# Mutating a minibinder against a cnidarian restricted protein

Target, a cnidarian restricted protein from Clytia hemisphaerica (possibly a single domain of it): KSVELMTNTGVKVMTTTMAQAKVCKSAGQAVTYLMKRMYTLQRLANSTLSETSELGYEQLPEDETLAIQGFAICTLRNADGNLLTNAYLNHLMHSVCGQARFYLLNNKKWKVKLEEGRMR

Starting binder, 68 residues: QNELERVAMSVFRQAKERIERRAAASGGDDSDADIQRRIRRAARRVLNRLIEIRRGRVDVSSLFGLLD

Modelled complex:
Amino acid sequence: KSVELMTNTGVKVMTTTMAQAKVCKSAGQAVTYLMKRMYTLQRLANSTLSETSELGYEQLPEDETLAIQGFAICTLRNADGNLLTNAYLNHLMHSVCGQARFYLLNNKKWKVKLEEGRMR
Amino acid sequence: QNELERVAMSVFRQAKERIERRAAASGGDDSDADIQRRIRRAARRVLNRLIEIRRGRVDVSSLFGLLD
Repeated sequence: KSVELMTNTGVKVMTTTMAQAKVCKSAGQAVTYLMKRMYTLQRLANSTLSETSELGYEQLPEDETLAIQGFAICTLRNADGNLLTNAYLNHLMHSVCGQARFYLLNNKKWKVKLEEGRMR
Repeated sequence: QNELERVAMSVFRQAKERIERRAAASGGDDSDADIQRRIRRAARRVLNRLIEIRRGRVDVSSLFGLLD
């Protein structure tokens, strides 16, 4: 029912999450989808990737963010090398956190449902 | 796709095992936090190499250099 997102990382997702992430057309779609499945809206809204934040956000677990980025790099055939940088991948994930903040402030909900029974 | 992931994760597994083996040989002198920090560093090295492979800068075989 669960599989490792990247082998030997210990980071697990539901098999249905993996299957859907594999059919994403871009790194942005895959990263966004994975984050919405793995973390609540509230968790994402209070999160960053940085070890320090002057705004009081918490860092997402680095082993998980590295696994998400590795999955996107390894699995998506059409991720272009010209856009694929550490800065770009971090930007994608920060953007999801920022979108979560906007949604929370406006009482909106994602259409993507959190993985059932998942505690992170 | 599958070959890239398979090679990268094999290299990461071997690097992680080496770190764990060295820590065990040290008789437990290293803290759990230090060991995890080294494992995370290995994961980041693999990730950085994967990025360069996708950019066409190096071949998949360059991943094996991370075990040196």

The site combined a helical stretch of the target, including E62, L66, G70, I73 and C74, with loops at M6–T9 and L76–T85 and the adjoining helical residue N86. Helix 1 of the starting binder lay mainly against the first loop, while helix 2 ran from target E62 across I73 to L84. All structures and binding effects described here were predicted by a model, not observed in experiments.

Each mutant was compared with the parent sequence, meaning the best design up to that point. Mutations always refer to the binder.

## 1. I51L

I51L ranked about level with the parent sequence and was not kept. On helix 2, isoleucine had rested against target I73, T85 and N86. Leucine held on to I73 and T85 and traded N86 for L84. Either isomer seemed able to cover this partly hydrophobic patch.

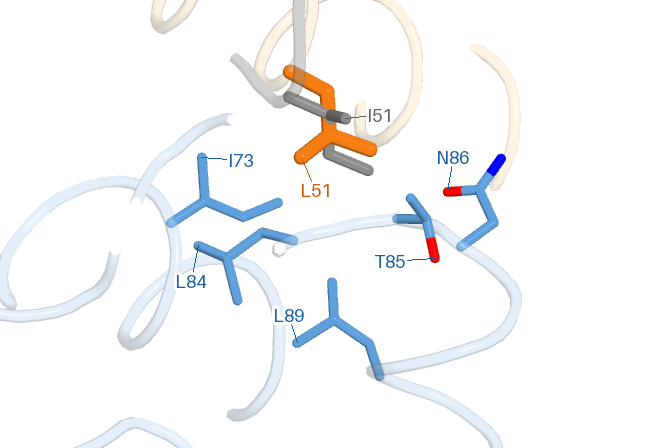
I51L beside target I73, L84, T85 and N86, with the old side chain in gray, the new one in orange and target residues in blue. Dashes in these pictures mark polar contacts in a single prediction; a bond that most other predictions lack is treated as absent in the text.

## 2. A43Y

A43Y ranked better and became the parent sequence. The helix 2 alanine had only grazed target L66, whereas tyrosine lay against L66 and T9 and hydrogen-bonded to the L66 backbone. The ring probably filled vacant space between the target's helix and its N-terminal loop. Farther along the binder, R54 and R55 gained hydrogen bonds to the backbone of target A79 and N82, respectively.

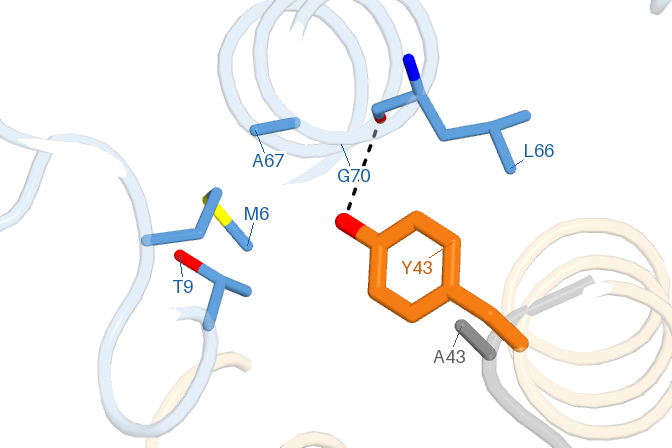
A43Y with target M6, T9, L66, A67 and G70.

## 3. E5H

With E5H the ranking hardly moved, and glutamate stayed. This helix 1 residue had touched target M6 and C74 and hydrogen-bonded to both the side chain and backbone of T7. Histidine retained M6 and the side-chain bond but gave up the rest. A polar group able to hydrogen-bond may have mattered more here than a negative charge.

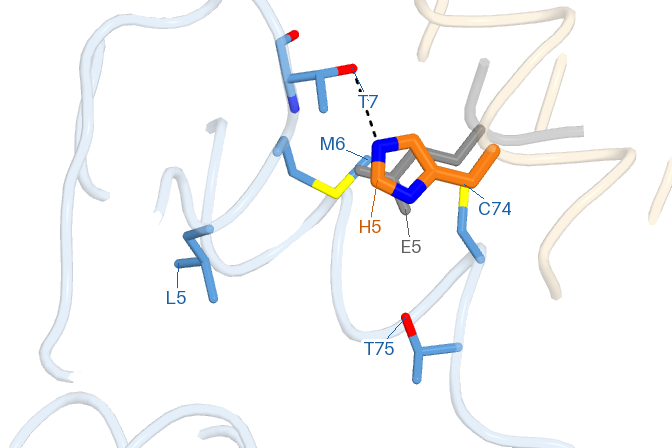
E5H with target M6, T7, C74 and T75.

## 4. R54Q

R54Q ranked worse and was dropped. From helix 2, arginine had hydrogen-bonded to the backbone of target I73, L76, R77 and A79 and leaned on R77 and L84. Of those bonds, glutamine preserved only the one to I73, and it lost touch with L84. Arginine's long reach and positively charged, donor-rich tip likely suited the backbone carbonyls where the target helix gave way to a loop.

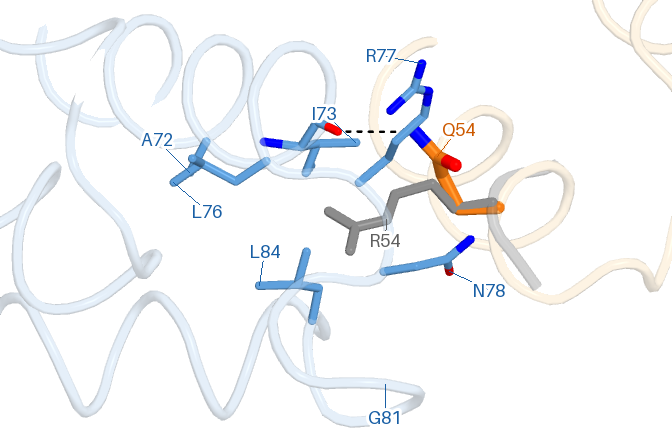
R54Q with target I73, L76, R77 and L84.

## 5. F12I+R13L+R55D

F12I+R13L+R55D ranked far worse, leaving the parent sequence in place. On helix 1, F12 had brushed target N8 and R13 had rested against it, while R55 on helix 2 had hydrogen-bonded to the target N82 backbone. The mutant could not be placed reliably on the target, so its contacts were unknown. Aspartate cannot donate arginine's hydrogen bond, but any of the three mutations could have been responsible.

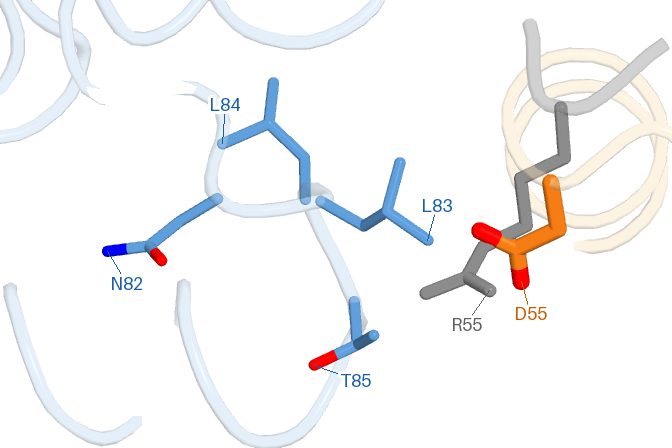
R55D with target N82, L83, L84 and T85.

## 6. R55Y

R55Y made no real difference to the ranking and was not adopted. Arginine's contact with target N82 was replaced by a tyrosine ring against L83 and L84, with a hydrogen bond to the L84 backbone. Since such different side chains fared alike, the N82 bond and the positive charge both appeared dispensable.

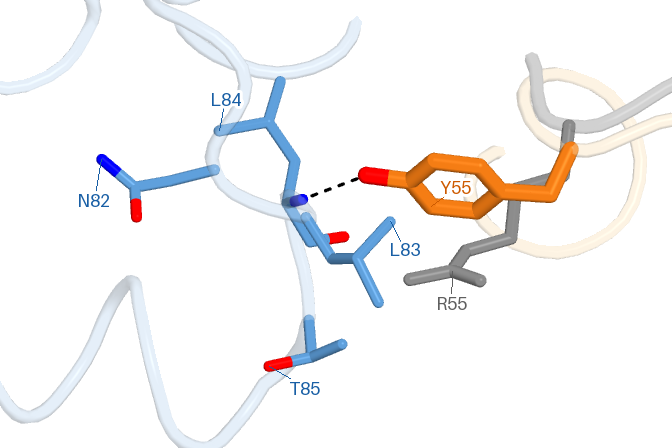
R55Y beside the target loop from N82 to T85.

## 7. E5R+S10G+L50F

The mutant E5R+S10G+L50F ranked much worse and was discarded. In the parent sequence, E5 had bonded to target T7, S10 had just reached N8, and L50 had sat against I73 and C74. No dependable binding arrangement emerged for the mutant. Charge reversal at 5, a helix-weakening glycine at 10 and extra bulk at 50 were all plausible causes that could not be separated.

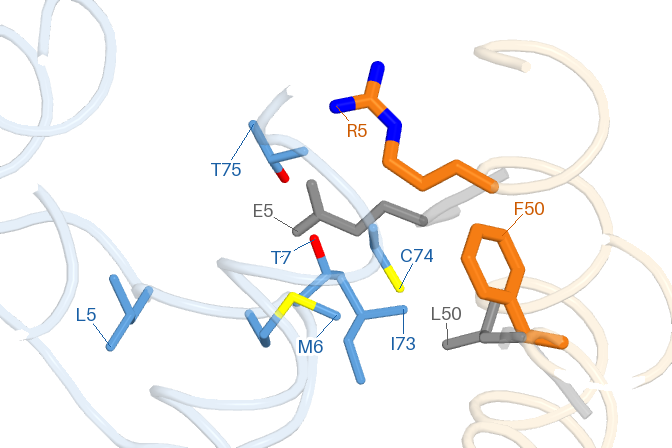
E5R and L50F with target M6, T7, I73 and C74.

## 8. F12M+L47F+I51L

F12M+L47F+I51L ranked far better, and all three mutations were carried forward. At position 47, leucine had touched target L66 and I73, and phenylalanine extended that coverage to M6 and G70. Glycine has no side chain, so G70 plausibly left a hollow suited to a flat ring. M12 settled against target M6, where F12 had only skimmed N8, and L51 lay against I73 and L84. Binder Y43 also switched its hydrogen bond from the backbone of target L66 to that of N8.

I51L had been neutral alone in an earlier background, which pointed toward the other two mutations or the combination, without singling one out.

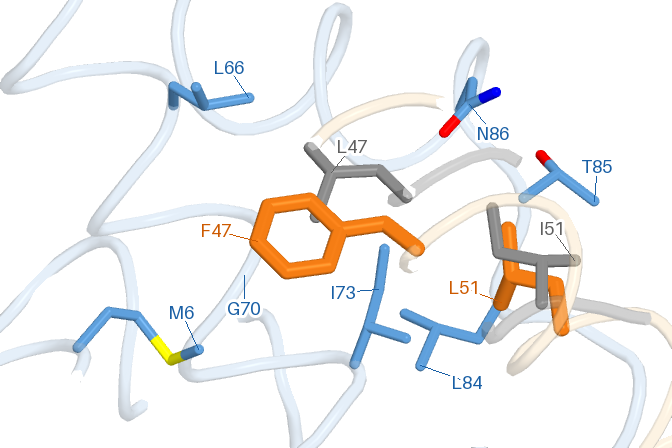
L47F and I51L with target M6, L66, G70, I73 and L84.

## 9. L50A

L50A ranked better and joined the parent sequence. Leucine on helix 2 had pressed against target I73 and C74, which alanine scarcely reached. Meanwhile binder E5 gained contact with target T75, and R54 with I73. The contacts did not clearly explain the improvement, though a smaller side chain may have eased crowding and let its neighbors settle onto the target.

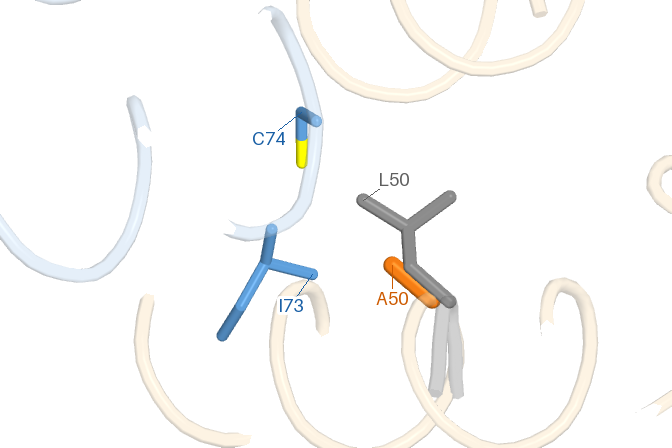
L50A with target I73 and C74.

## 10. R13M

R13M left the ranking essentially unchanged, so arginine remained. Methionine rested against target N8 just as arginine had. This helix 1 contact probably relied on the long aliphatic portion that both side chains offer, with little need for charge.

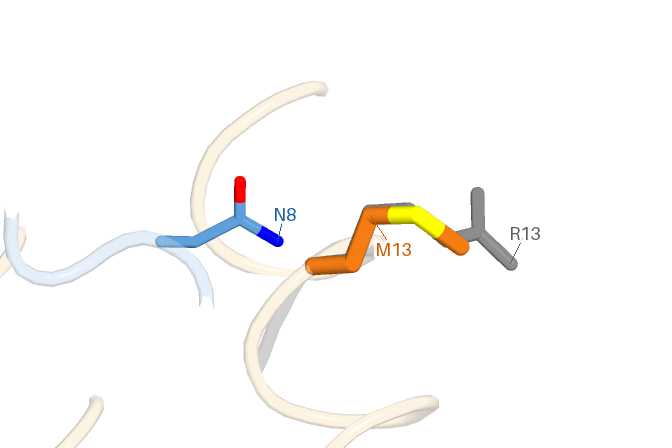
R13M with target N8.

## 11. L51Q

For L51Q the ranking was far worse, and leucine was retained. It had covered target I73, L84 and T85, whereas the mutant had no trustworthy position on the target. Glutamine is similar in size but would bring a polar amide against the greasy I73 and L84. Together with the earlier equivalence of isoleucine and leucine, this suggested that position 51 needed to be hydrophobic.

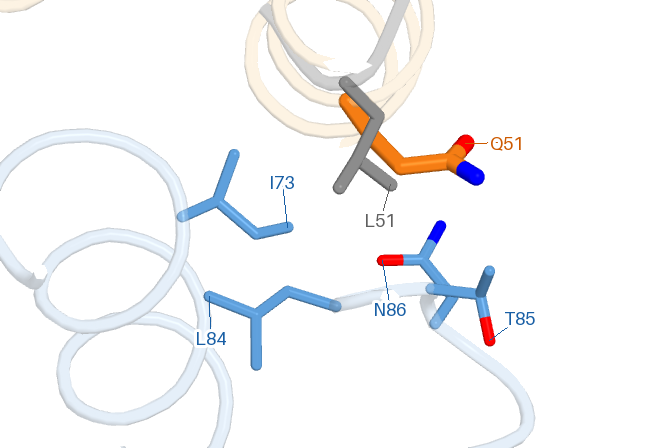
L51Q with target I73, L84, T85 and N86.

## 12. A8G+N48R+R54E

A8G+N48R+R54E ranked much worse and went no further. Binder A8 had lightly touched target C74, N48 had hydrogen-bonded to N86, and R54 had bonded to the I73 backbone while lying against I73 and L84. The mutant's placement was too uncertain to read contacts from. Glutamate facing backbone carbonyls was a reasonable suspect given R54Q, but a more flexible helix 1 or a bulkier residue at 48 could also have contributed.

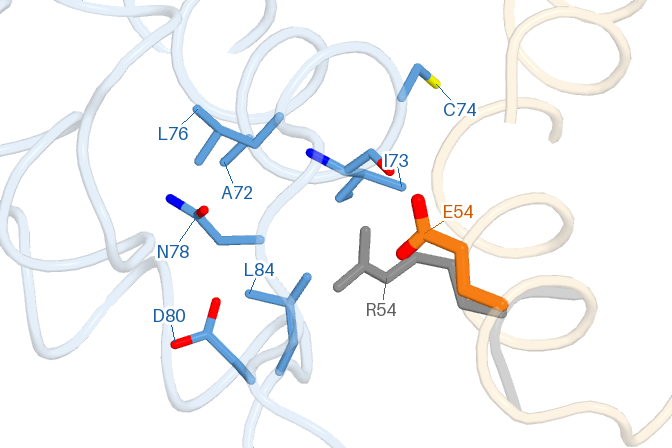
R54E, overlaid on the parent sequence's pose, with target I73, C74, L76, D80 and L84.

## 13. M12A

M12A ranked worse than the parent sequence and was set aside. Methionine had reached from helix 1 to target M6, but alanine made no lasting contact with the target. Binder Y43 also let go of target N8 and bonded to the T7 backbone instead. The longer side chain likely helped both by covering M6 and by steadying the arrangement around that loop.

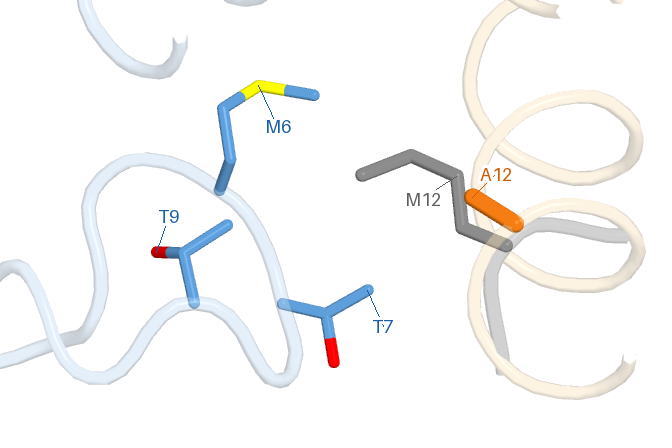
M12A with target M6, T7 and T9.

## 14. Q1Y+R40Q+N48V

Q1Y+R40Q+N48V ranked far worse, and none of its mutations was kept. Q1, at the binder's N terminus, had been in marginal contact with target C74 and R77. On helix 2, R40 had formed a salt bridge with target E62 and touched D63 and L66, while N48 had bonded to N86. The model gave no credible complex for the mutant. Glutamine cannot form that salt bridge, nor valine that hydrogen bond, but neither loss was tested alone.

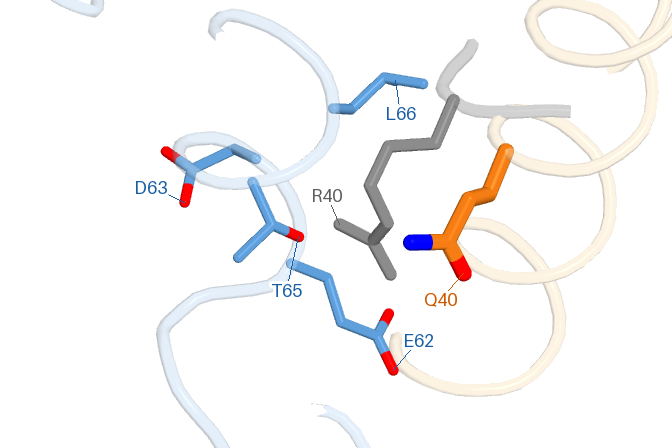
R40Q with target E62, D63, T65 and L66.

## 15. R55A

R55A ranked on a par with the parent sequence, which stayed as it was. Arginine had by now been bonding to the backbone of target L84, and alanine had no persistent target contact. As with R55Y, the result suggested that this position contributed little to predicted binding, even when it made a hydrogen bond.

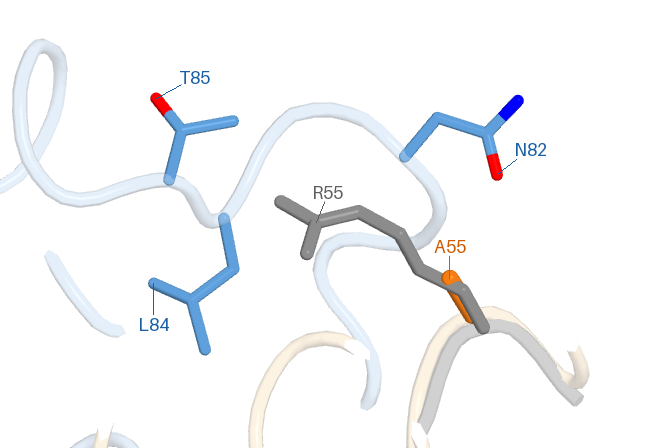
R55A with target N82, L84 and T85.

## 16. E5I

E5I ranked far worse and was not taken forward. In this parent sequence, glutamate had lain against target C74 and T75 and hydrogen-bonded to T75. The mutant's binding mode could not be determined with confidence. Isoleucine has no side-chain hydrogen-bonding group and is less favorable in a helix. Histidine had been tolerated earlier while bonding to a target threonine, so the loss of polarity was a plausible cause.

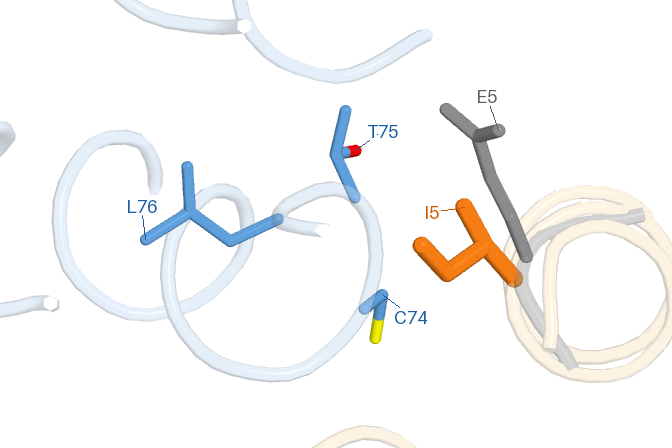
E5I, overlaid on the parent sequence's pose, with target C74, T75 and L76.

## 17. R13M+R40K+F47W

The combination R13M+R40K+F47W ranked much worse, and the parent sequence stood. R13 had touched target N8, R40 had paired with E62, and F47 had nestled among M6, L66, G70, I73 and C74. No reliable complex was obtained for the mutant. R13M alone had been neutral, which shifted suspicion to the other two mutations. Tryptophan may have overfilled the hollow, or lysine may have matched the acidic patch less well despite keeping the charge.

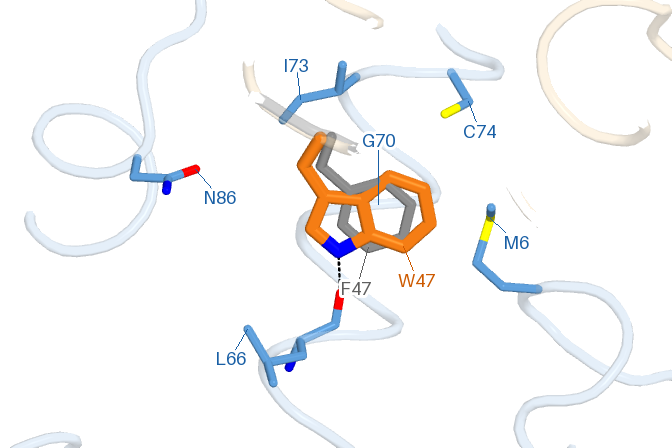
F47W with target M6, L66, G70, I73 and C74.

## The best design

The best design came from mutant 9 and carried F12M+A43Y+L47F+L50A+I51L. It ranked far better than the starting binder, and its interface was predicted with confidence.

Final sequence: QNELERVAMSVMRQAKERIERRAAASGGDDSDADIQRRIRRAYRRVFNRALEIRRGRVDVSSLFGLLD

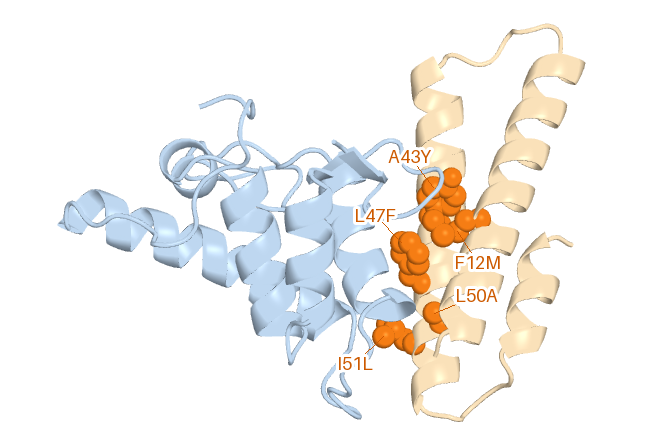
The whole final complex, with the target in pale blue, the binder in pale orange and side chains that differ from the start as orange spheres.

## What the target wanted from a binder

The predictions favored a hydrophobic core along helix 2. Tyrosine at 43 spanned target L66 and the N8–T9 loop, phenylalanine at 47 covered the surface around G70, and leucine or isoleucine at 51 lay over I73. At 50, alanine was preferred to leucine. On helix 1, methionine at 12 reached target M6 and outranked alanine. The preference for F47 was less certain, since it arrived with other mutations.

Around that core, the predictions favored arginine at 54 for the target backbone near I73, and a hydrogen-bonding residue at 5 for the nearby threonines. R40 against target E62 and N48 against N86 seemed prudent to keep, although neither was changed alone. Positions 13 and 55 tolerated the single substitutions tried.

The clearest things to avoid were a polar side chain at 51 and a purely hydrophobic one at 5, followed by shortening the side chains at 54 or 12. Tryptophan at 47, phenylalanine at 50 and glycines in helix 1 appeared only in poorly ranked combinations, so the case against them was weaker.